Client: Which surface of the target does this antibody Fv cover?

Consultant: A mostly helical face, with adjoining loops, of a bacterial NIF system FeS cluster assembly NifU C-terminal domain-containing protein.

Client: The target sequence is: MSEAEKMIRVIIDTEIKPALAMDGGDIEFIKFEEGKVFVRLQGACKGCPGARMTLKMGVERRLREKIPEVTEVVAVA

The starting Fv is: VH: EVQLVESGGGLVQPGGSLRLSCAASGFTFSGTKMNWVRQAPGKGLEWVSWINYDGSIIYYADSVKGRFTISRDNAKNSLSLQMNSLRDEDTAVYYCARAQRWLLGLSMDVWGQGTTVTVSS VL: DIQMTQSPSSVSASVGDRVTITCRASQGISDFLAWYQQKPGKAPKFLIYAADRLESGVPSRFSGSGSGTDFTLTISSLQPEDFATYYCLQVRQFPFTFGGGTKVEIK

Folding the sequences together gives this model.
């Protein structure tokens, strides 16, 4: 497991998951491959059409700020 | 212009009730999470309550739990705080505050100017 | 609950001084910390989020640092408009909790 992947998992578990949990959301790390972080997002803003994209982009921004190897976050079904 | 305006403060006796309102304008209210924060005279800030964008998830400070009810009406761009069984220690300026839209509701980025609640015998 | 211990409770300083304010969390909060400025009779003003990120429009003389339990707000060169009370806020978990405040006043 790369050092970048170790950091991704730590940030998801210690920073992103707690923030999402406040309003009933969750995130699952799937894999890190060729600069792409694959995640599954759940329970985001149900009544706000733009909030799901805002959460995906927020996760992407958070990871890229701390981990230069990350180029994109990909939300899977 | 992003704006929050509180109203409904006043003088009330211990044991009484009061309903505060917060009118929001200049942003998409239904996509935000909201807080109430209070400040007793000469004291620091105390977080009171939080509500998510559709009202499905709500949290309260222990000091107000069971007595205060936060609610929102997204059609009217309004946030409310129903305060029952009021006590002397509830005397404060009450602020409504918007959670940051950019970072998953972490911090309060826009505040109203507050409305004053005085609970006295 | 996470308790935020803010120090000092007040500081007397002159224009041009470097002022340092600290907050300590009773448990780790990562970078889930904000700083606010409040002048008498006014609502708090948002300064810093995520421990070290300046809100748009906040002068660059303000800076934040820290992660985990120990956090610092620094004003590199105090200006007359900076006399105010400063609060930290943790947003790691409910209930959200403020520090007790630090009053910065003119010497």
């Amino acid at each position: 497991m790369s050092e970048a992947e170790k950091m991704i998992r730590v940030i998801i578990d210690t920073e992103i998951k707690p923030a999402l949990a406040m309003d009933g959301g969750d995130i699952e790390f799937i894999k890190f491959e060729e600069g792409k972080v694959f995640v599954r997002l759940q329970g985001a803003c149900k009544g706000c059409p733009g909030a799901r994209m805002t959460l995906k982009m927020g996760v992407e921004r958070r990871l890229r700020e701390k981990i230069p190897e990350v180029t994109e976050v990909v939300a899977v079904a | 212009e992003v704006q929050l305006v509180e109203s409904g403060g006043g003088l009330v006796q211990p044991g009484g009730s009061l309903r505060l309102s917060c009118a929001a304008s200049g942003f998409t209210f239904s996509g935000t999470k909201m807080n109430w924060v209070r400040q007793a005279p000469g004291k620091g800030l105390e977080w009171v309550s939080w509500i998510n964008y559709d009202g499905s998830i709500i949290y309260y400070a222990d000091s107000v739990k069971g007595r205060f009810t936060i609610s929102r009406d997204n059609a009217k761009n309004s946030l409310s705080l129903q305060m029952n069984s009021l006590r002397d220690e509830d005397t404060a300026v009450y602020y409504c505050a918007r959670a940051q839209r950019w970072l998953l509701g972490l911090s309060m980025d826009v505040w109203g100017q507050g409305t004053t609640v005085t609970v006295s015998s | 609950d996470i308790q935020m211990t803010q120090s000092p409770s007040s500081v007397s300083a002159s224009v041009g001084d470097r002022v340092t304010i600290t907050c300590r969390a009773s448990q780790g909060i990562s970078d889930f910390l904000a700083w606010y400025q409040q002048k008498p009779g006014k609502a708090p003003k948002f300064l810093i989020y995520a421990a070290d990120r300046l809100e748009s429009g906040v002068p660059s003389r303000f800076s934040g640092s820290g992660s985990g339990t120990d956090f610092t707000l620094t004003i590199s060169s105090l200006q007359p408009e900076d006399f105010a009370t400063y609060y930290c806020l943790q947003v790691r978990q409910f209930p959200f909790t403020f520090g007790g405040g630090t009053k910065v006043e003119i010497k």

Consultant: I mark heavy-chain residues H: and light-chain residues L:, leave target residues unprefixed, and number each chain sequentially. Every structure and binding change here is a computed prediction, unconfirmed by measurement. Each mutant is compared with the reference, the best design so far.

Client: Would the L:F94M mutant bind better or worse than the starting reference?

Consultant: Neither; it is predicted to be about the same. The phenylalanine rests on M22, whereas methionine only grazes it, so that contact seems to tolerate loosening.

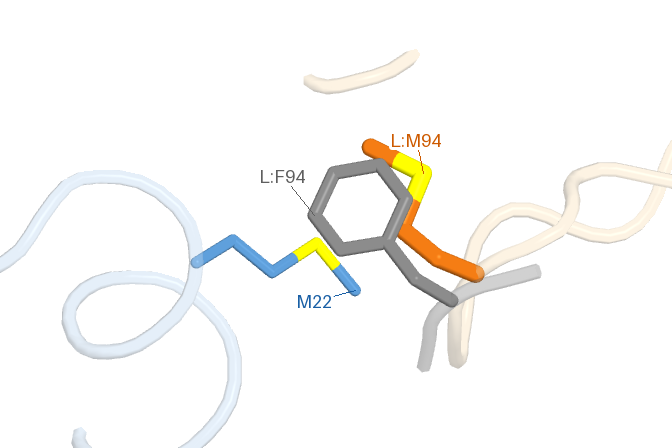
L:F94M is shown near M22, with the old side chain gray, the new one orange and target residues blue. Dashes in these pictures mark polar contacts in a single prediction; only those that persist from model to model count as bonds in the text.

Client: Rank H:Y53M, L:D31Y and L:F96M together against the reference.

Consultant: The reference is predicted to bind far more strongly. In it, H:Y53 touches C45, L:F96 touches M22, and L:D31 forms salt bridges with R62 and K66. Losing that charge may matter, but the mutant cannot be placed reliably, and no replacement is isolated.

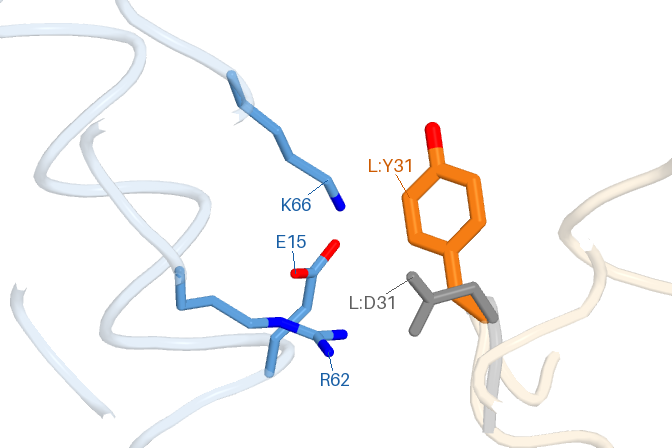
L:D31Y is overlaid on the reference pose near E15, R62 and K66.

Client: Is binding gained or reduced with L:F32L?

Consultant: Reduced, in the prediction. The ring lies against E15, and leucine may lack the broad, flat surface needed there, though its own placement is uncertain.

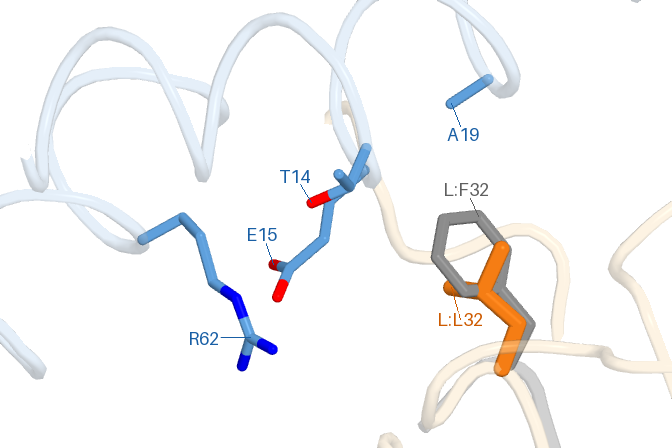
L:F32L is shown with T14, E15, A19 and R62.

Client: Is combining H:N52L, H:W102P and L:R92F deleterious?

Consultant: Yes, the predicted loss is large. Originally H:N52 skims D23, H:W102 leans on R61 and L:R92 on P18. No dependable pose emerges afterward. Proline could distort heavy CDR3, but any of the three may contribute.

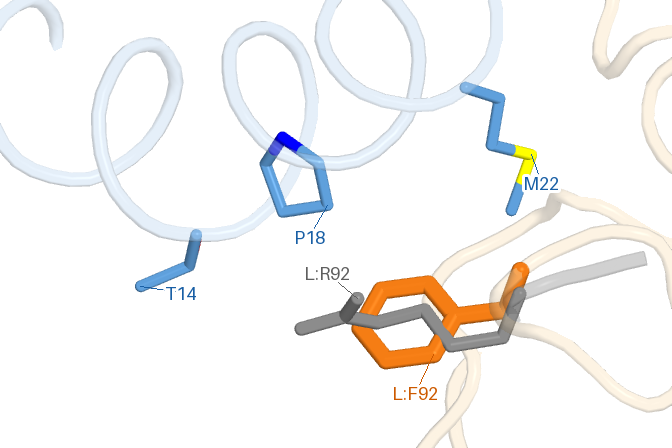
L:R92F is shown with T14, P18 and M22.

Client: Would a mutant with H:Y53D, L:R53Y and L:R92M bind better or worse?

Consultant: Far worse, as modelled. It alters the side chains against C45 and P18 and removes the charge pairing L:R53 with E65. Its new contacts are unresolved, so I cannot divide the blame.

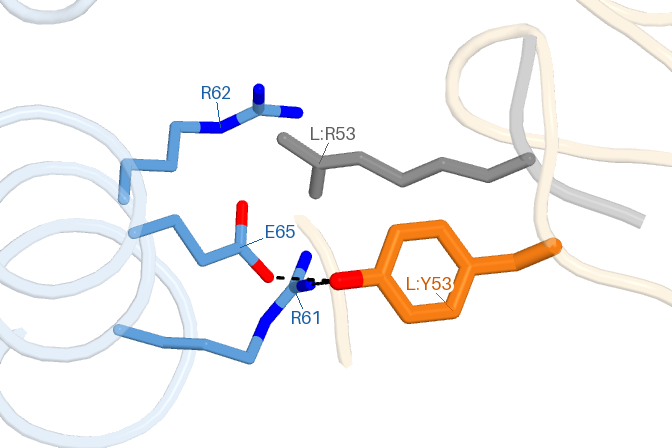
L:R53Y is shown with R61, R62 and E65.

Client: Which binds more strongly, H:Y53L or the reference?

Consultant: Neither; the predictions look equivalent. Leucine keeps the C45 contact and adds C48, while H:L104 loses A19. Aliphatic packing seems an adequate substitute on this cysteine loop, but the tyrosine stays.

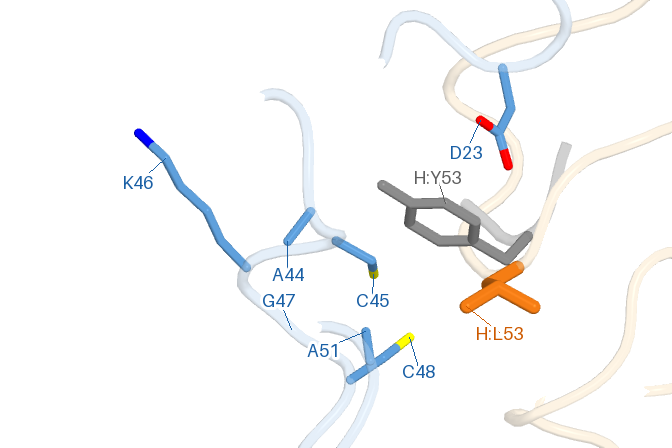
H:Y53L is shown beside the target loop carrying A44, C45 and C48.

Client: Is binding gained or reduced with H:L104V?

Consultant: Predicted binding is sharply reduced. Leucine reaches from heavy CDR3 to A19. The shorter, beta-branched valine may fail to reach that helix, although there is no trustworthy pose to show it.

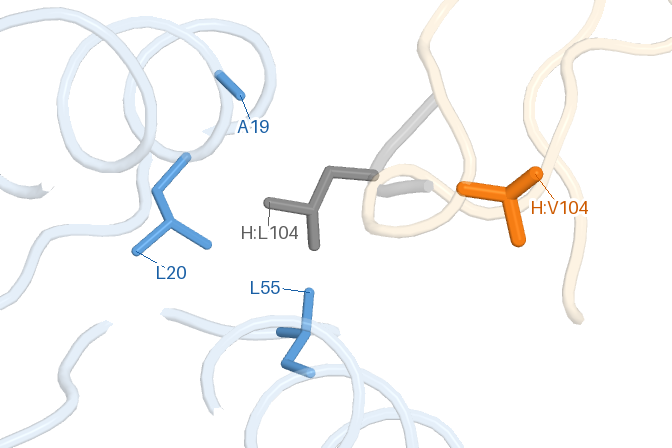
H:L104V is overlaid on the reference pose near A19, L20 and L55.

Client: Is L:S30R deleterious?

Consultant: Yes, it is computed to be. Serine hydrogen-bonds to E15. Arginine might seem a natural partner for that acid, but its position is uncertain, and the contacts do not explain the loss.

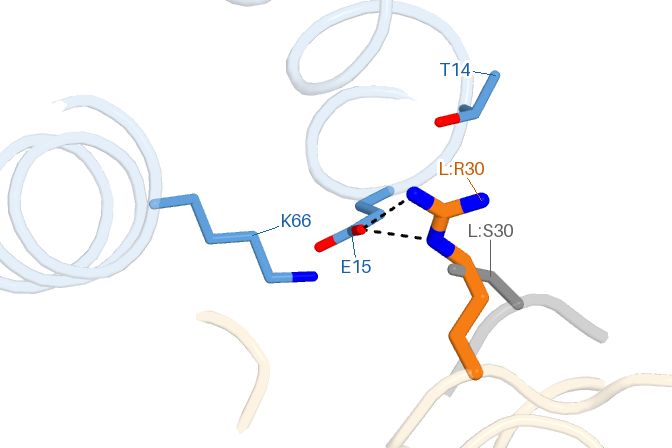
L:S30R is shown with T14, E15 and K66.

Client: Would H:L104G, L:R53Y and L:V91K together bind better or worse?

Consultant: Far worse, by prediction, and without a settled pose. Glycine removes the side chain against A19, tyrosine cannot form the E65 salt bridge, and lysine puts charge where valine brushes the nonpolar M22. Each is a plausible cost.

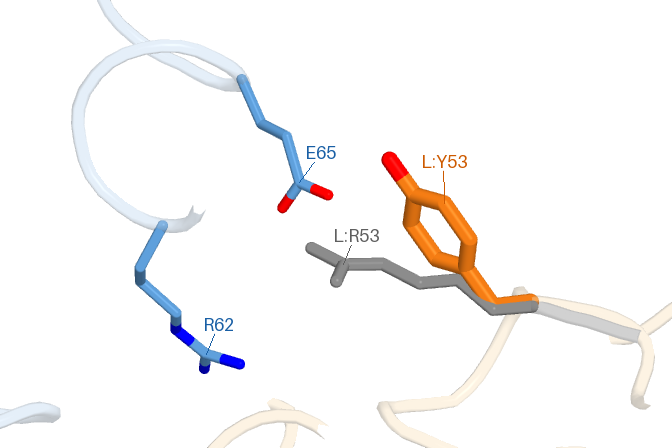
L:R53Y is overlaid on the reference pose near R62 and E65.

Client: How does L:V91F rank against the reference?

Consultant: They look equivalent in predicted strength. Both side chains make only glancing contact with M22, although the pose shifts and L:F32 gains R62. The starting design remains the reference.

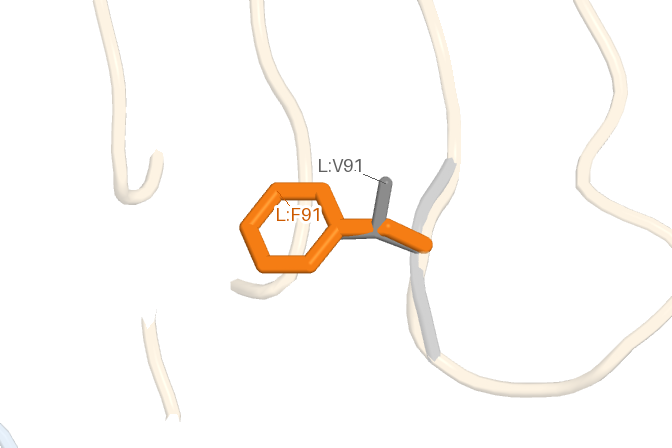
L:V91F is shown with the old binder laid onto the new pose and no target residue close enough to draw.

Client: Is binding gained or reduced with H:W102E?

Consultant: Gained, in the prediction, so this becomes the reference. Glutamate lies against R61 as tryptophan does and adds a salt bridge, suggesting that complementary charge helps. Elsewhere, H:L103 gains packing with T54 and L:S30 with E15, while H:L104 loses A19.

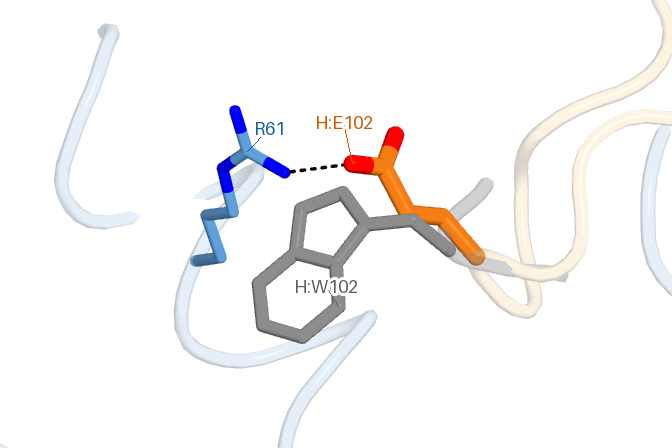
H:W102E is shown with R61.

Client: Is adding L:D31S, L:R53K and L:R92F deleterious?

Consultant: Yes, modelled binding falls steeply. Serine lacks the charge that pairs with R62 and K66, lysine changes the geometry offered to E65, and phenylalanine replaces the arginine on P18. With no reliable pose, the cause remains open.

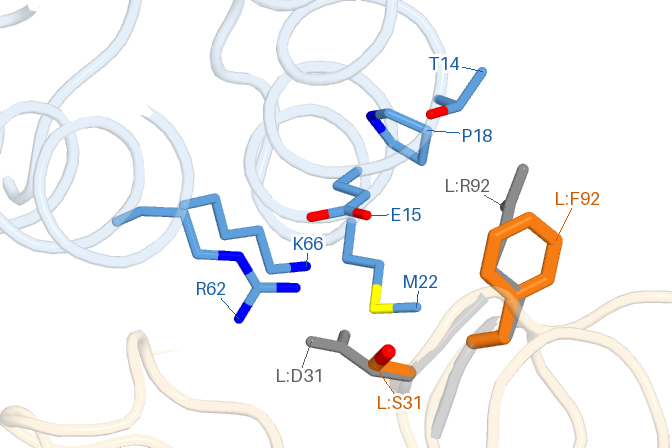
L:R92F and L:D31S are overlaid on the reference pose near E15, P18, R62 and K66.

Client: Would H:L106Y bind better or worse?

Consultant: Better, as predicted by the comparison, and it is carried forward. Leucine touches M22; tyrosine keeps that, adds packing on A19 and hydrogen-bonds to the A19 backbone. A ring with a polar tip seems to suit this spot, although L:S30 loses its packing against E15.

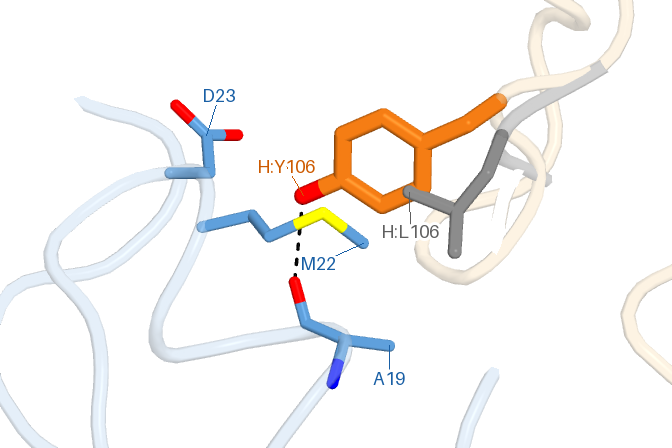
H:L106Y is shown with A19, M22 and D23.

Client: Rank H:Y106R against that new reference.

Consultant: The reference is expected to bind more strongly. Arginine holds no lasting contact, giving up A19 and M22, which probably explains the drop. H:L104 also trades L20 for R61, and L:D31 loses its K66 bridge.

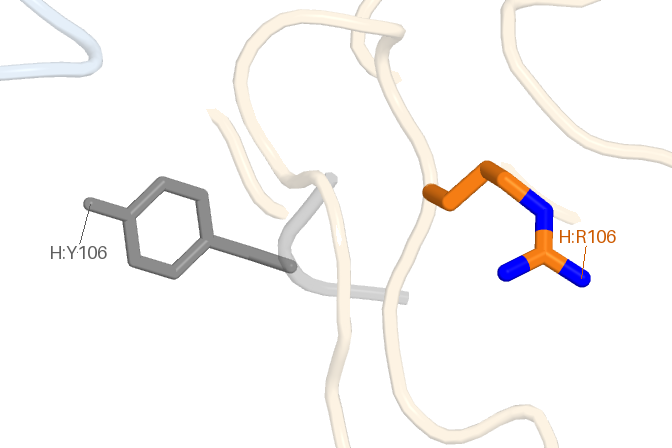
H:Y106R is shown with the old binder laid onto the new pose and no target residue within drawing range.

Client: Is binding gained or reduced with H:I57L?

Consultant: Reduced, as computed. Both isomers sit against D23, and H:Y106 gains a hydrogen bond to it. However, H:Y53 loses C45, L:S30 its E15 hydrogen bond and L:D31 its K66 bridge. Altered branching may subtly reseat the Fv.

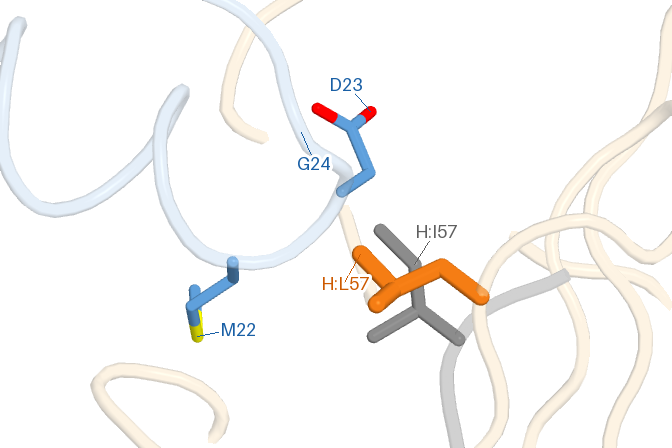
H:I57L is shown with M22, D23 and G24.

Client: Is combining H:G31D, H:L103Q and L:S30F deleterious?

Consultant: No; it is predicted to be advantageous and becomes the reference. H:D31 presses on C48, which glycine hardly reaches, and H:Q103 keeps leucine's L55 contact. L:F30 exchanges the E15 hydrogen bond for packing against T14 and E15.

The added surface may outweigh the costs: L:D31 loses K66 and nears the like-charged E65, L:R53 meets R61, and L:F96 leaves M22. No single replacement can take the credit.

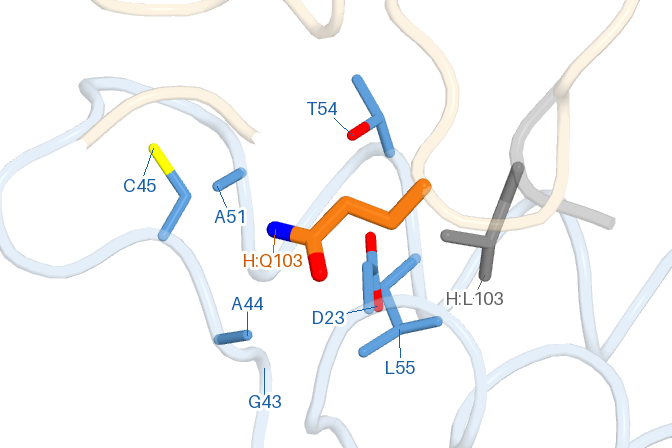
H:L103Q is shown with nearby target residues including A51, T54 and L55.

Client: Would L:D31H bind better or worse?

Consultant: Far worse, in the prediction. Aspartate bridges to R62, whereas histidine finds no stable partner. L:F32 also loses R62, though L:F96 regains M22. The negative charge appears valuable despite E65 nearby.

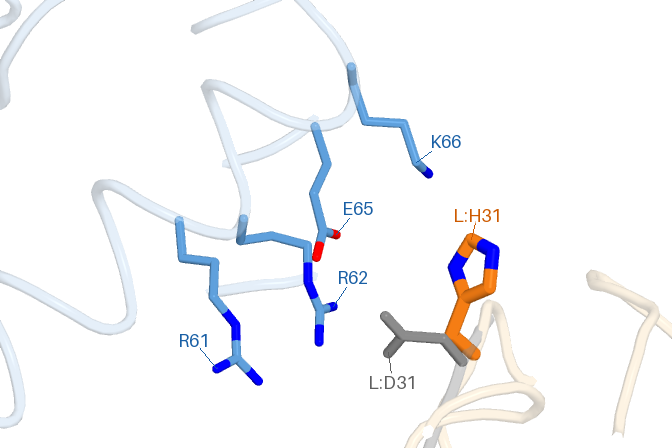
L:D31H is shown with R61, R62, E65 and K66.

Client: Which design is best overall?

Consultant: The one carrying H:G31D, H:W102E, H:L103Q, H:L106Y and L:S30F. It is predicted to bind far better than the start, with moderate confidence in its interface. Its sequence is: VH: EVQLVESGGGLVQPGGSLRLSCAASGFTFSDTKMNWVRQAPGKGLEWVSWINYDGSIIYYADSVKGRFTISRDNAKNSLSLQMNSLRDEDTAVYYCARAQREQLGYSMDVWGQGTTVTVSS VL: DIQMTQSPSSVSASVGDRVTITCRASQGIFDFLAWYQQKPGKAPKFLIYAADRLESGVPSRFSGSGSGTDFTLTISSLQPEDFATYYCLQVRQFPFTFGGGTKVEIK

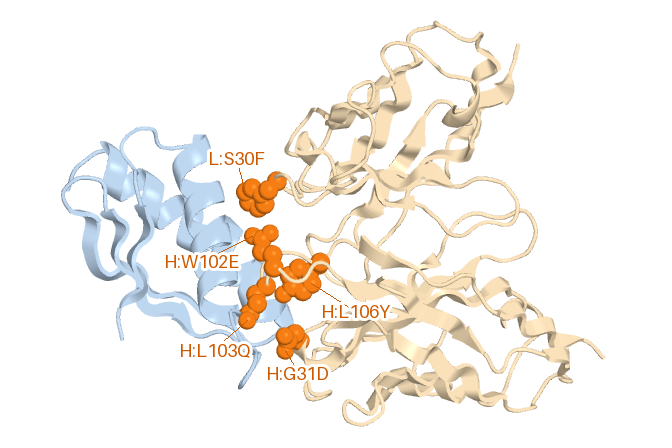
The final complex shows the target in pale blue, the binder in pale orange and side chains that differ from the start as orange spheres.

Client: What does this target want from a binder?

Consultant: The predictions favor a leucine at H:104, nestled among I16, A19, L20, L55, G58 and V59. Beside it they favor H:Y106, which covers M22 and D23 and hydrogen-bonds to the A19 and D23 backbone, and an aromatic L:F32 against A19 and R62.

Around that center, they favor matched charges, most clearly an acid at L:31 facing R62. L:R53 pairs with E65 and H:K33 with D23, though neither is varied alone. Glutamate is preferred to tryptophan at H:102, but its R61 bridge does not persist in the final model. H:D31, H:Q103 and L:F30 are supported only as a group.

H:53, L:91 and L:94 each tolerate another hydrophobic side chain. The predictions argue against arginine at H:106 or L:30, histidine at L:31, and even the mild-looking H:L104V, H:I57L and L:F32L, where shape seems to matter as well as hydrophobicity.